Student: The target is ribosomal-protein-alanine acetyltransferase from Brachyspira.

Target sequence: MIIREVHITDAKNVVDFIKEVSDESDFLICASDERELSVEKESEFIQTIEKSVLEKMFLCEIDEKIVGICSIRGINKKRVKHRVSLGISVLKEYWGRGIASKLLEYTINYCKANDLKKIELDVRADNNRAISLYKKFGFEIEGEIRIFFI

Starting minibinder: SFSAIMAILAAIFINKYLPKIKSKEDFDKKFEEFYEEFYGDSKDEKIKEEMKEMYDEFYEALFNN

Modelled complex:
Amino acid sequence: MIIREVHITDAKNVVDFIKEVSDESDFLICASDERELSVEKESEFIQTIEKSVLEKMFLCEIDEKIVGICSIRGINKKRVKHRVSLGISVLKEYWGRGIASKLLEYTINYCKANDLKKIELDVRADNNRAISLYKKFGFEIEGEIRIFFI
Amino acid sequence: SFSAIMAILAAIFINKYLPKIKSKEDFDKKFEEFYEEFYGDSKDEKIKEEMKEMYDEFYEALFNN
Repeated sequence: MIIREVHITDAKNVVDFIKEVSDESDFLICASDERELSVEKESEFIQTIEKSVLEKMFLCEIDEKIVGICSIRGINKKRVKHRVSLGISVLKEYWGRGIASKLLEYTINYCKANDLKKIELDVRADNNRAISLYKKFGFEIEGEIRIFFI
Repeated sequence: SFSAIMAILAAIFINKYLPKIKSKEDFDKKFEEFYEEFYGDSKDEKIKEEMKEMYDEFYEALFNN
């Protein structure tokens, strides 16, 4: 099991992973399901994120197959520093092996090392009971619910 | 930190699944799948029970208000 940053040579394997996970799981955190995928567009994206601090893709590889991906993205390039949104998926065949937890740990450690202090999720904040529960688990409310990375 | 990972996973679950849940039975089913995906190797029933209690609080807060 290898956990590492994505490289441009992974583009085809990333596309294959996204297609397979989209058929298996509803766990797509960062966006609604998008079916427009090409190796060319993925290669261009990966080339961009190799130079970025705020946009990263971390992968888990087993036997040269991508079996899990965790990604982060800066929320607002112009205004919000040190904040990222997070997405994670693992192929169903590989569930129960701690892959997602290891990917999250790697991603959190990356954020710490690069002074990225908040992981933001866009969830409902429409009643006081739910807000109280989010705060209990370390979330800060800023019109939307945000997860503190401590 | 284990606490931060649990918080992130809870937010992921709520953001993705809660709009699709039609009953407590649906919720419990999705919790089991989510737990297996992210924690299935731990085998620590105490951790699973604590997570279930936390997730049940979210269900009650969002569906009984």

Tutor: All structures and outcomes here are computed predictions, untested by experiment.

Student: What does the first trial, I14V, do to the binder?

Tutor: It ranks about the same, so the starting design remains the reference, the best so far, on which each swap is made. In the binder's first helix, I14 rests against target Y134. The shorter valine cannot be placed reliably, so its contacts are uncertain.

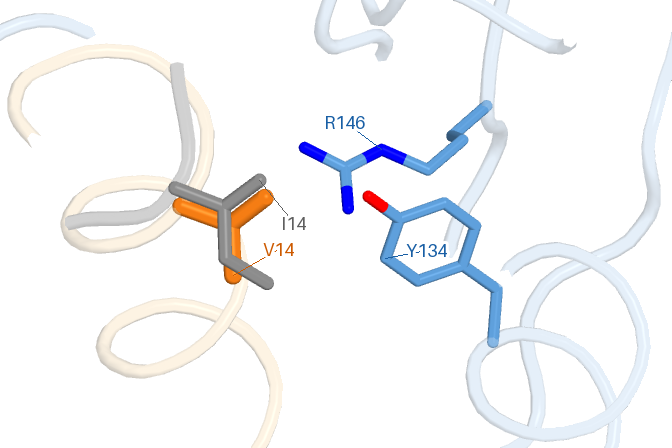
I14V near target Y134 and R146, with the old side chain gray, the new one orange and target residues blue. Throughout, dashed lines are the polar contacts of just the one model drawn; a bond that most other predictions lack is treated as absent in the text.

Student: What about K16Q?

Tutor: The predicted effect is neutral, and lysine stays. Its hydrogen bond to the backbone of target L28 gives way to a glutamine contact with target F27, suggesting that this bond is replaceable.

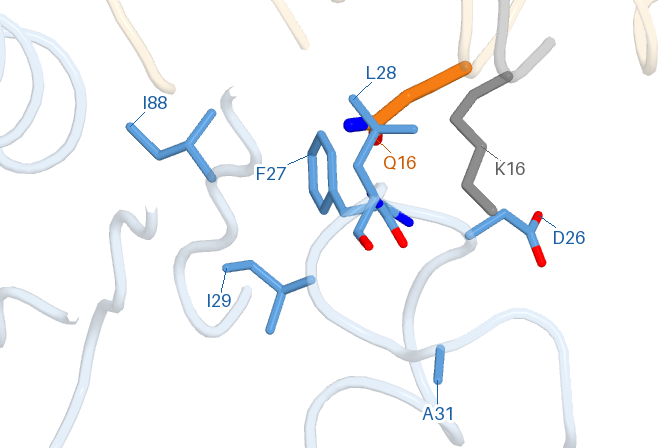
K16Q among target D26, F27, L28 and I29.

Student: How does A7R+F38L fare?

Tutor: It ranks better and becomes the reference. Where alanine only grazed the target, R7 hydrogen-bonds to the backbone of target F137 and lies against F139. In the binder's second helix, F38 contacted target I88, A100 and S101; the smaller leucine instead makes a backbone hydrogen bond with target G98. The binder also shifts, and this trial alone cannot divide the credit.

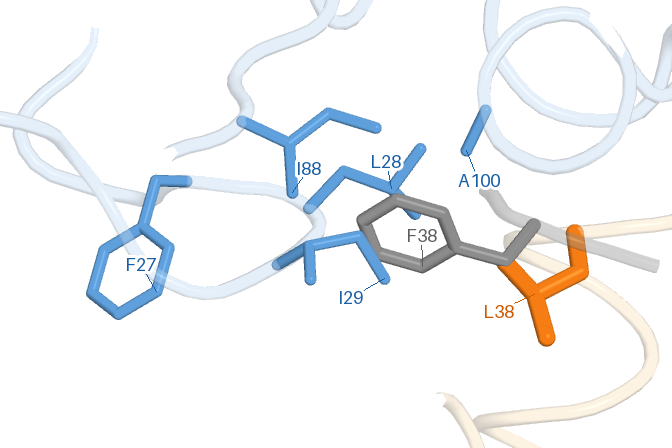
F38L with target F27, L28, I29, I88 and A100.

Student: And I5M?

Tutor: The ranking hardly moves, so isoleucine stays. Methionine keeps the contacts with target S101 and L104 but loses E105. Either hydrophobic side chain seems adequate against this target helix.

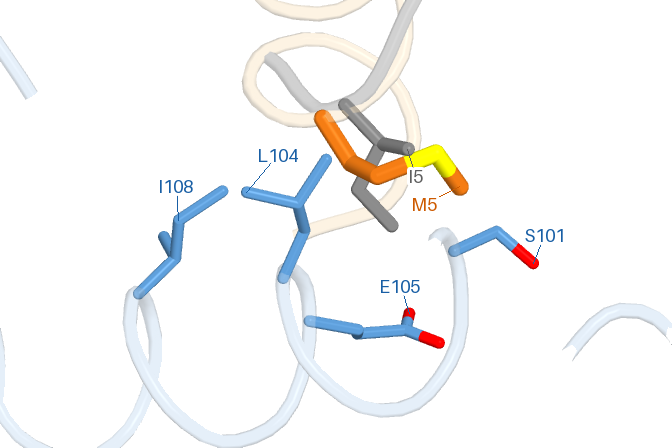
I5M beside target S101, L104, E105 and I108.

Student: What if R7A restores the alanine?

Tutor: It ranks about level, and the reference keeps R7. Alanine touches target F137 and F139 without arginine's hydrogen bond. Since this design differs from the start only by F38L, leucine probably accounts for the earlier gain.

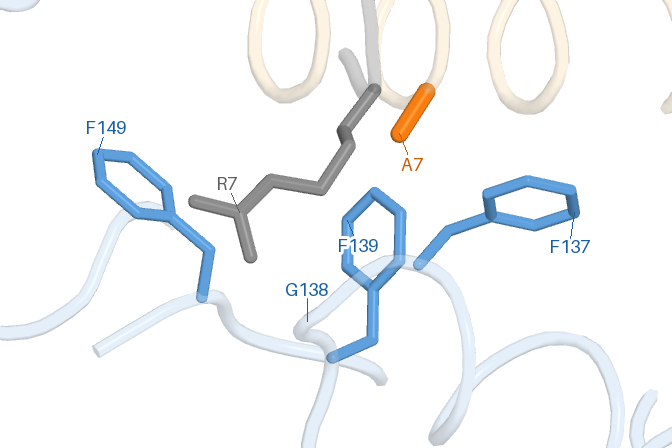
R7A near target F137, G138, F139 and F149.

Student: What comes of N64W?

Tutor: There is no appreciable predicted effect, and the swap is dropped. Neither residue makes lasting target contact from this loop at the binder's end, so the large ring apparently has nothing to cover.

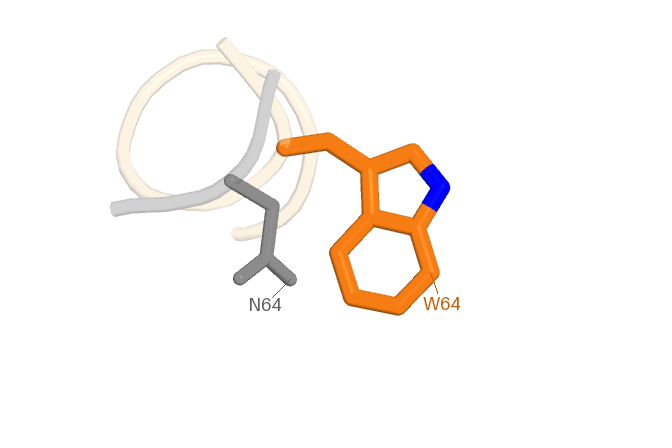
N64W, with no target residue close enough to draw.

Student: How about Y39M, in the second helix?

Tutor: It ranks worse, so tyrosine stays. Y39 lies against target G98 and S101 and hydrogen-bonds to S101. Methionine, lacking the ring and hydroxyl, holds no consistent contact, and the binder shifts. Losing that attachment plausibly explains the decline.

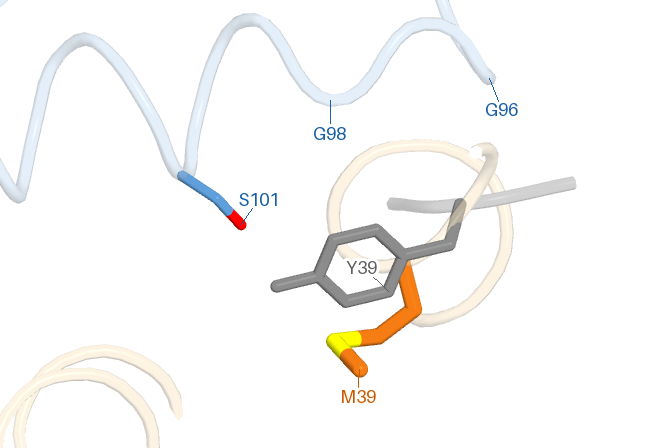
Y39M beside target G96, G98 and S101.

Student: What does E57I do in the third helix?

Tutor: The predicted effect is strongly positive, making this the reference. Glutamate had no stable target contact in the previous reference, whereas isoleucine meets target F137. A hydrophobic side chain probably suits that aromatic surface better than a charge, which is costly to remove from water. The binder also resettles: its F2 reaches target F137, and its A4 and I5 reach target I108.

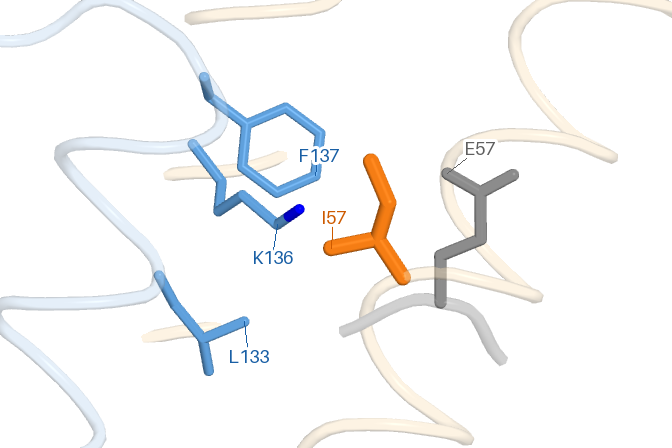
E57I with target L133, K136 and F137.

Student: And the isomer swap I14L?

Tutor: This ranks worse and is discarded. Isoleucine touches target A130, L133 and Y134; leucine loses A130, while binder L9 loses target L104. The side chains are equal in size, so shape seems to matter. Branching near the backbone may help, which would fit valine being tolerated earlier.

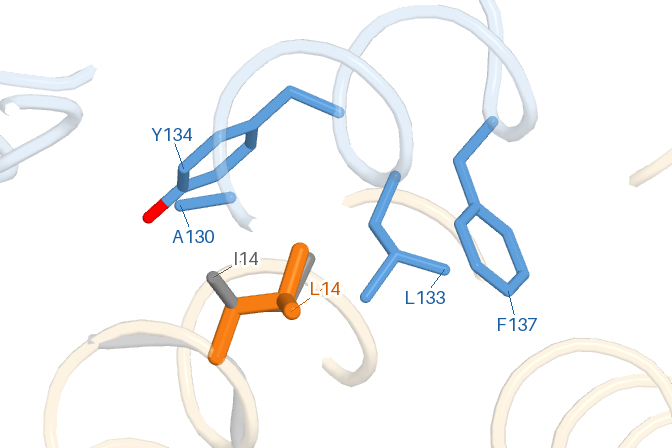
I14L near target A130, L133, Y134 and F137.

Student: What does Y39M do on this reference?

Tutor: Here the predicted effect is neutral, and Y39 remains. Both residues touch target S101. In the shifted arrangement, tyrosine already lacks its earlier hydrogen bond and its contact with target G98, so there may be less to lose.

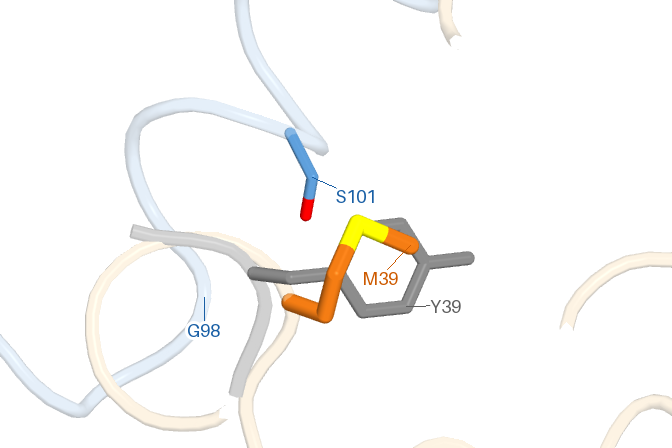
Y39M near target G98 and S101.

Student: What about reversing a charge with K16E?

Tutor: The design ranks much the same, leaving the reference unchanged. Lysine contacts target F27 and L28 and hydrogen-bonds to the F27 backbone, while glutamate only brushes them. As with K16Q, lysine's contacts appear dispensable.

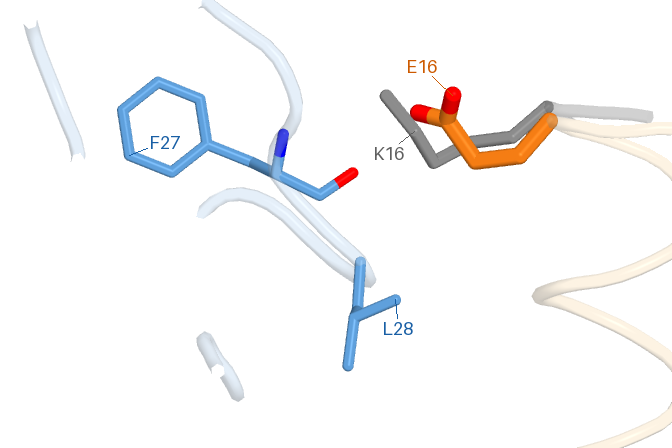
K16E beside target F27 and L28.

Student: How does F2I+L38Y turn out?

Tutor: It ranks far worse, and neither swap is kept. Binder position 2 still touches target F137. Tyrosine at 38 retains target L28 and A100, though the hydrogen bond with target S101 is no longer between the two backbones, and binder I12 loses target L28. These modest changes neither explain so large a drop nor show which swap causes it.

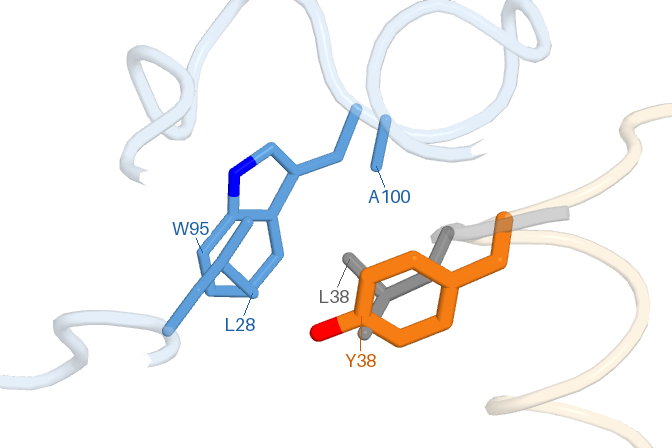
L38Y with target L28, W95 and A100.

Student: What happens with N15D, in the first helix?

Tutor: Its predicted effect is positive, and D15 joins the reference. Like asparagine, aspartate sits against target V123 and hydrogen-bonds to the backbone of R124. Its negative charge might strengthen that bond or complement the arginine, but the unchanged contacts do not settle the reason.

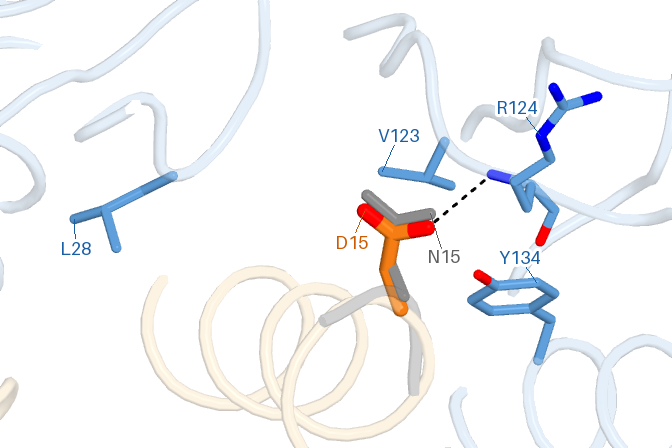
N15D near target L28, V123, R124 and Y134.

Student: And Y39M with D15 in place?

Tutor: It ranks about level, so tyrosine is retained. Methionine still touches target S101. The hydrogen bond from binder residue 39's backbone to that serine disappears, but binder L38 gains one, perhaps compensating.

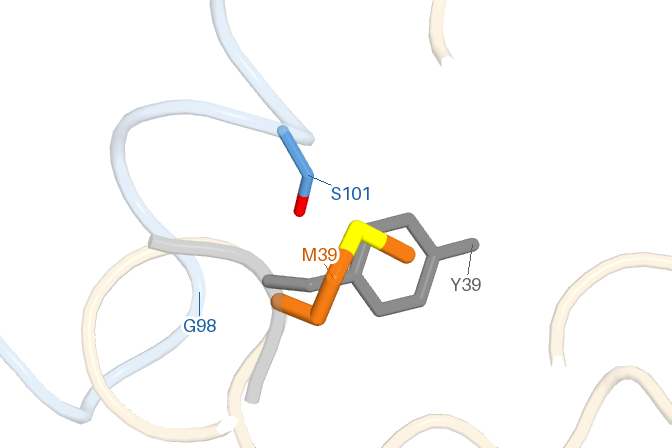
Y39M alongside target G98 and S101.

Student: What is the outcome of L18W+I21V?

Tutor: The predicted effect is negative, and both are dropped. L18, in the first helix, only skims target R129 and L133, while tryptophan rests on L133. Binder loop position 21 has no persistent target contact either way. Binder A4, R7 and I8 lose their packing against target F149, although R7 gains a bond to its backbone. That rearrangement may be costly, but neither swap can be singled out.

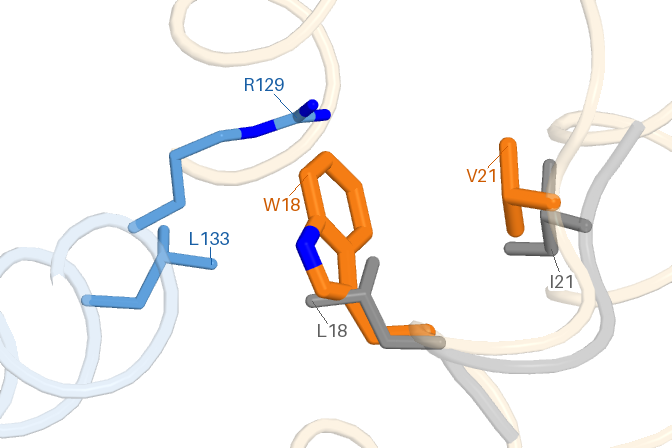
L18W+I21V with target R129 and L133.

Student: What does L38Y do alone?

Tutor: It ranks far worse, so leucine stays. L38 nestles among target L28, W95 and A100, with a backbone hydrogen bond to S101. Tyrosine keeps only A100, and the backbone bond with target G96 passes from binder E37 to E36. Together with F38L, this suggests that an aromatic ring fits the site poorly. L38Y could also account for the drop with F2I+L38Y.

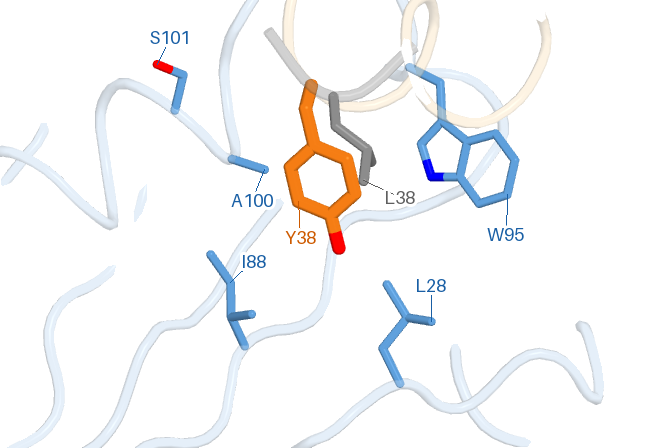
L38Y among target L28, I88, W95, A100 and S101.

Student: How about L18N?

Tutor: The predicted effect is strongly negative, and L18 is kept. Both residues only graze the target around R129 and L133, so their own contacts do not explain it. Farther away, binder A4 and R7 lose packing against target F149, and binder I8 loses target I108. Asparagine is polar and less suited to helices, so it may unsettle the binder's fold.

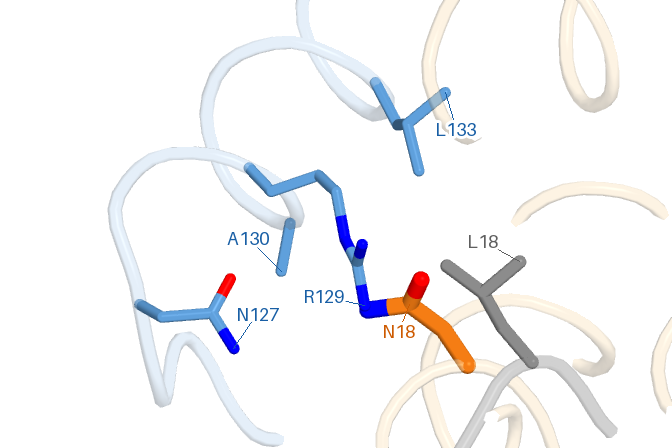
L18N near target N127, R129, A130 and L133.

Student: And next door, Y17A?

Tutor: That ranks worse and is not adopted. Tyrosine has just a glancing contact with target W95, as alanine does with target D26. However, binder L38 loses its hold on target L28, A100 and S101, so the ring may help position the binder's second helix.

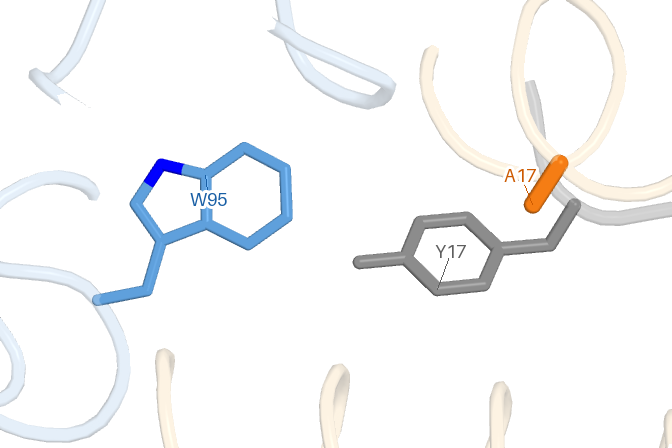
Y17A beside target W95.

Student: What does A11I do?

Tutor: It ranks far worse, so alanine stays. From the first helix, A11 fits against target Y134 and F139, and isoleucine adds L121 and V123. Yet binder R7 loses its hydrogen bond to target F137, and binder E37 and L38 lose their backbone-to-backbone bonds with target G96 and S101. The extra bulk probably keeps the binder from seating well, despite touching more residues locally.

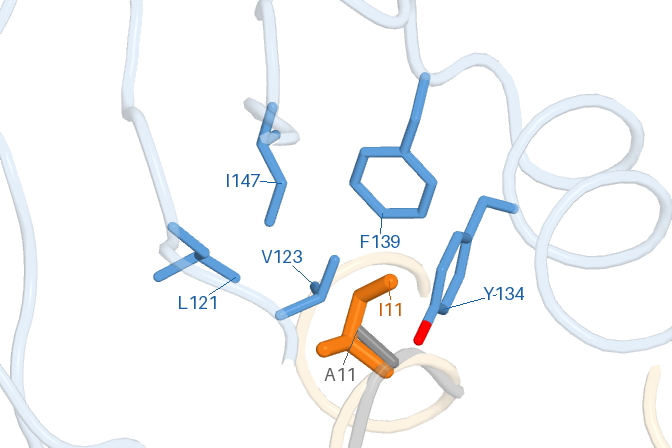
A11I among target L121, V123, Y134, F139 and I147.

Student: Which design is best overall?

Tutor: The one carrying A7R+N15D+F38L+E57I. It ranks far better than the start, and its interface is predicted with confidence.

Final sequence: SFSAIMRILAAIFIDKYLPKIKSKEDFDKKFEEFYEELYGDSKDEKIKEEMKEMYDIFYEALFNN

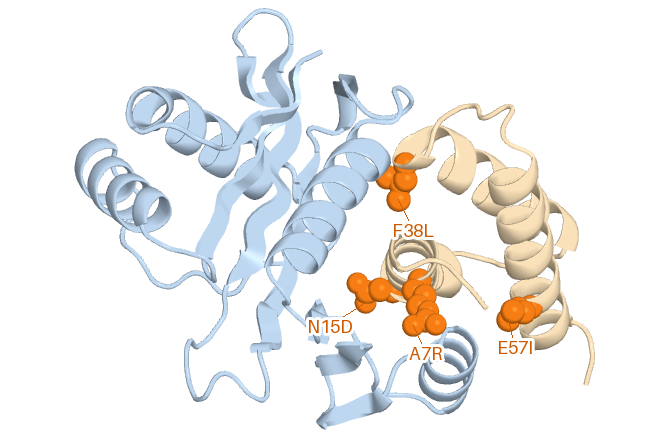
The final complex, with the target pale blue, the binder pale orange and the side chains changed by A7R+N15D+F38L+E57I as orange spheres.

Student: So what does this target want from a binder?

Tutor: The predictions favor a largely hydrophobic first helix, with binder A4, I5, I8 and L9 covering the patch around target L104 and I108. Along that helix, they favor a small alanine at 11 against target Y134 and F139, isoleucine at 14 against target A130, L133 and Y134, and aspartate at 15 by the backbone of target R124.

In the second helix, they favor leucine at 38 among target L28, W95 and A100, with backbone hydrogen bonds to target G96 and S101. In the third, they prefer hydrophobic isoleucine to glutamate at 57, joining binder F2, M54 and F58 around target F137.

Binder positions 5, 7, 16 and 64 tolerate the swaps tried, while tolerance at 39 seems to depend on how the binder sits. The predictions argue against bulk at 11, leucine at 14 and aromatic rings at 38, and they favor keeping binder Y17 and L18, even though both make little direct contact with the target.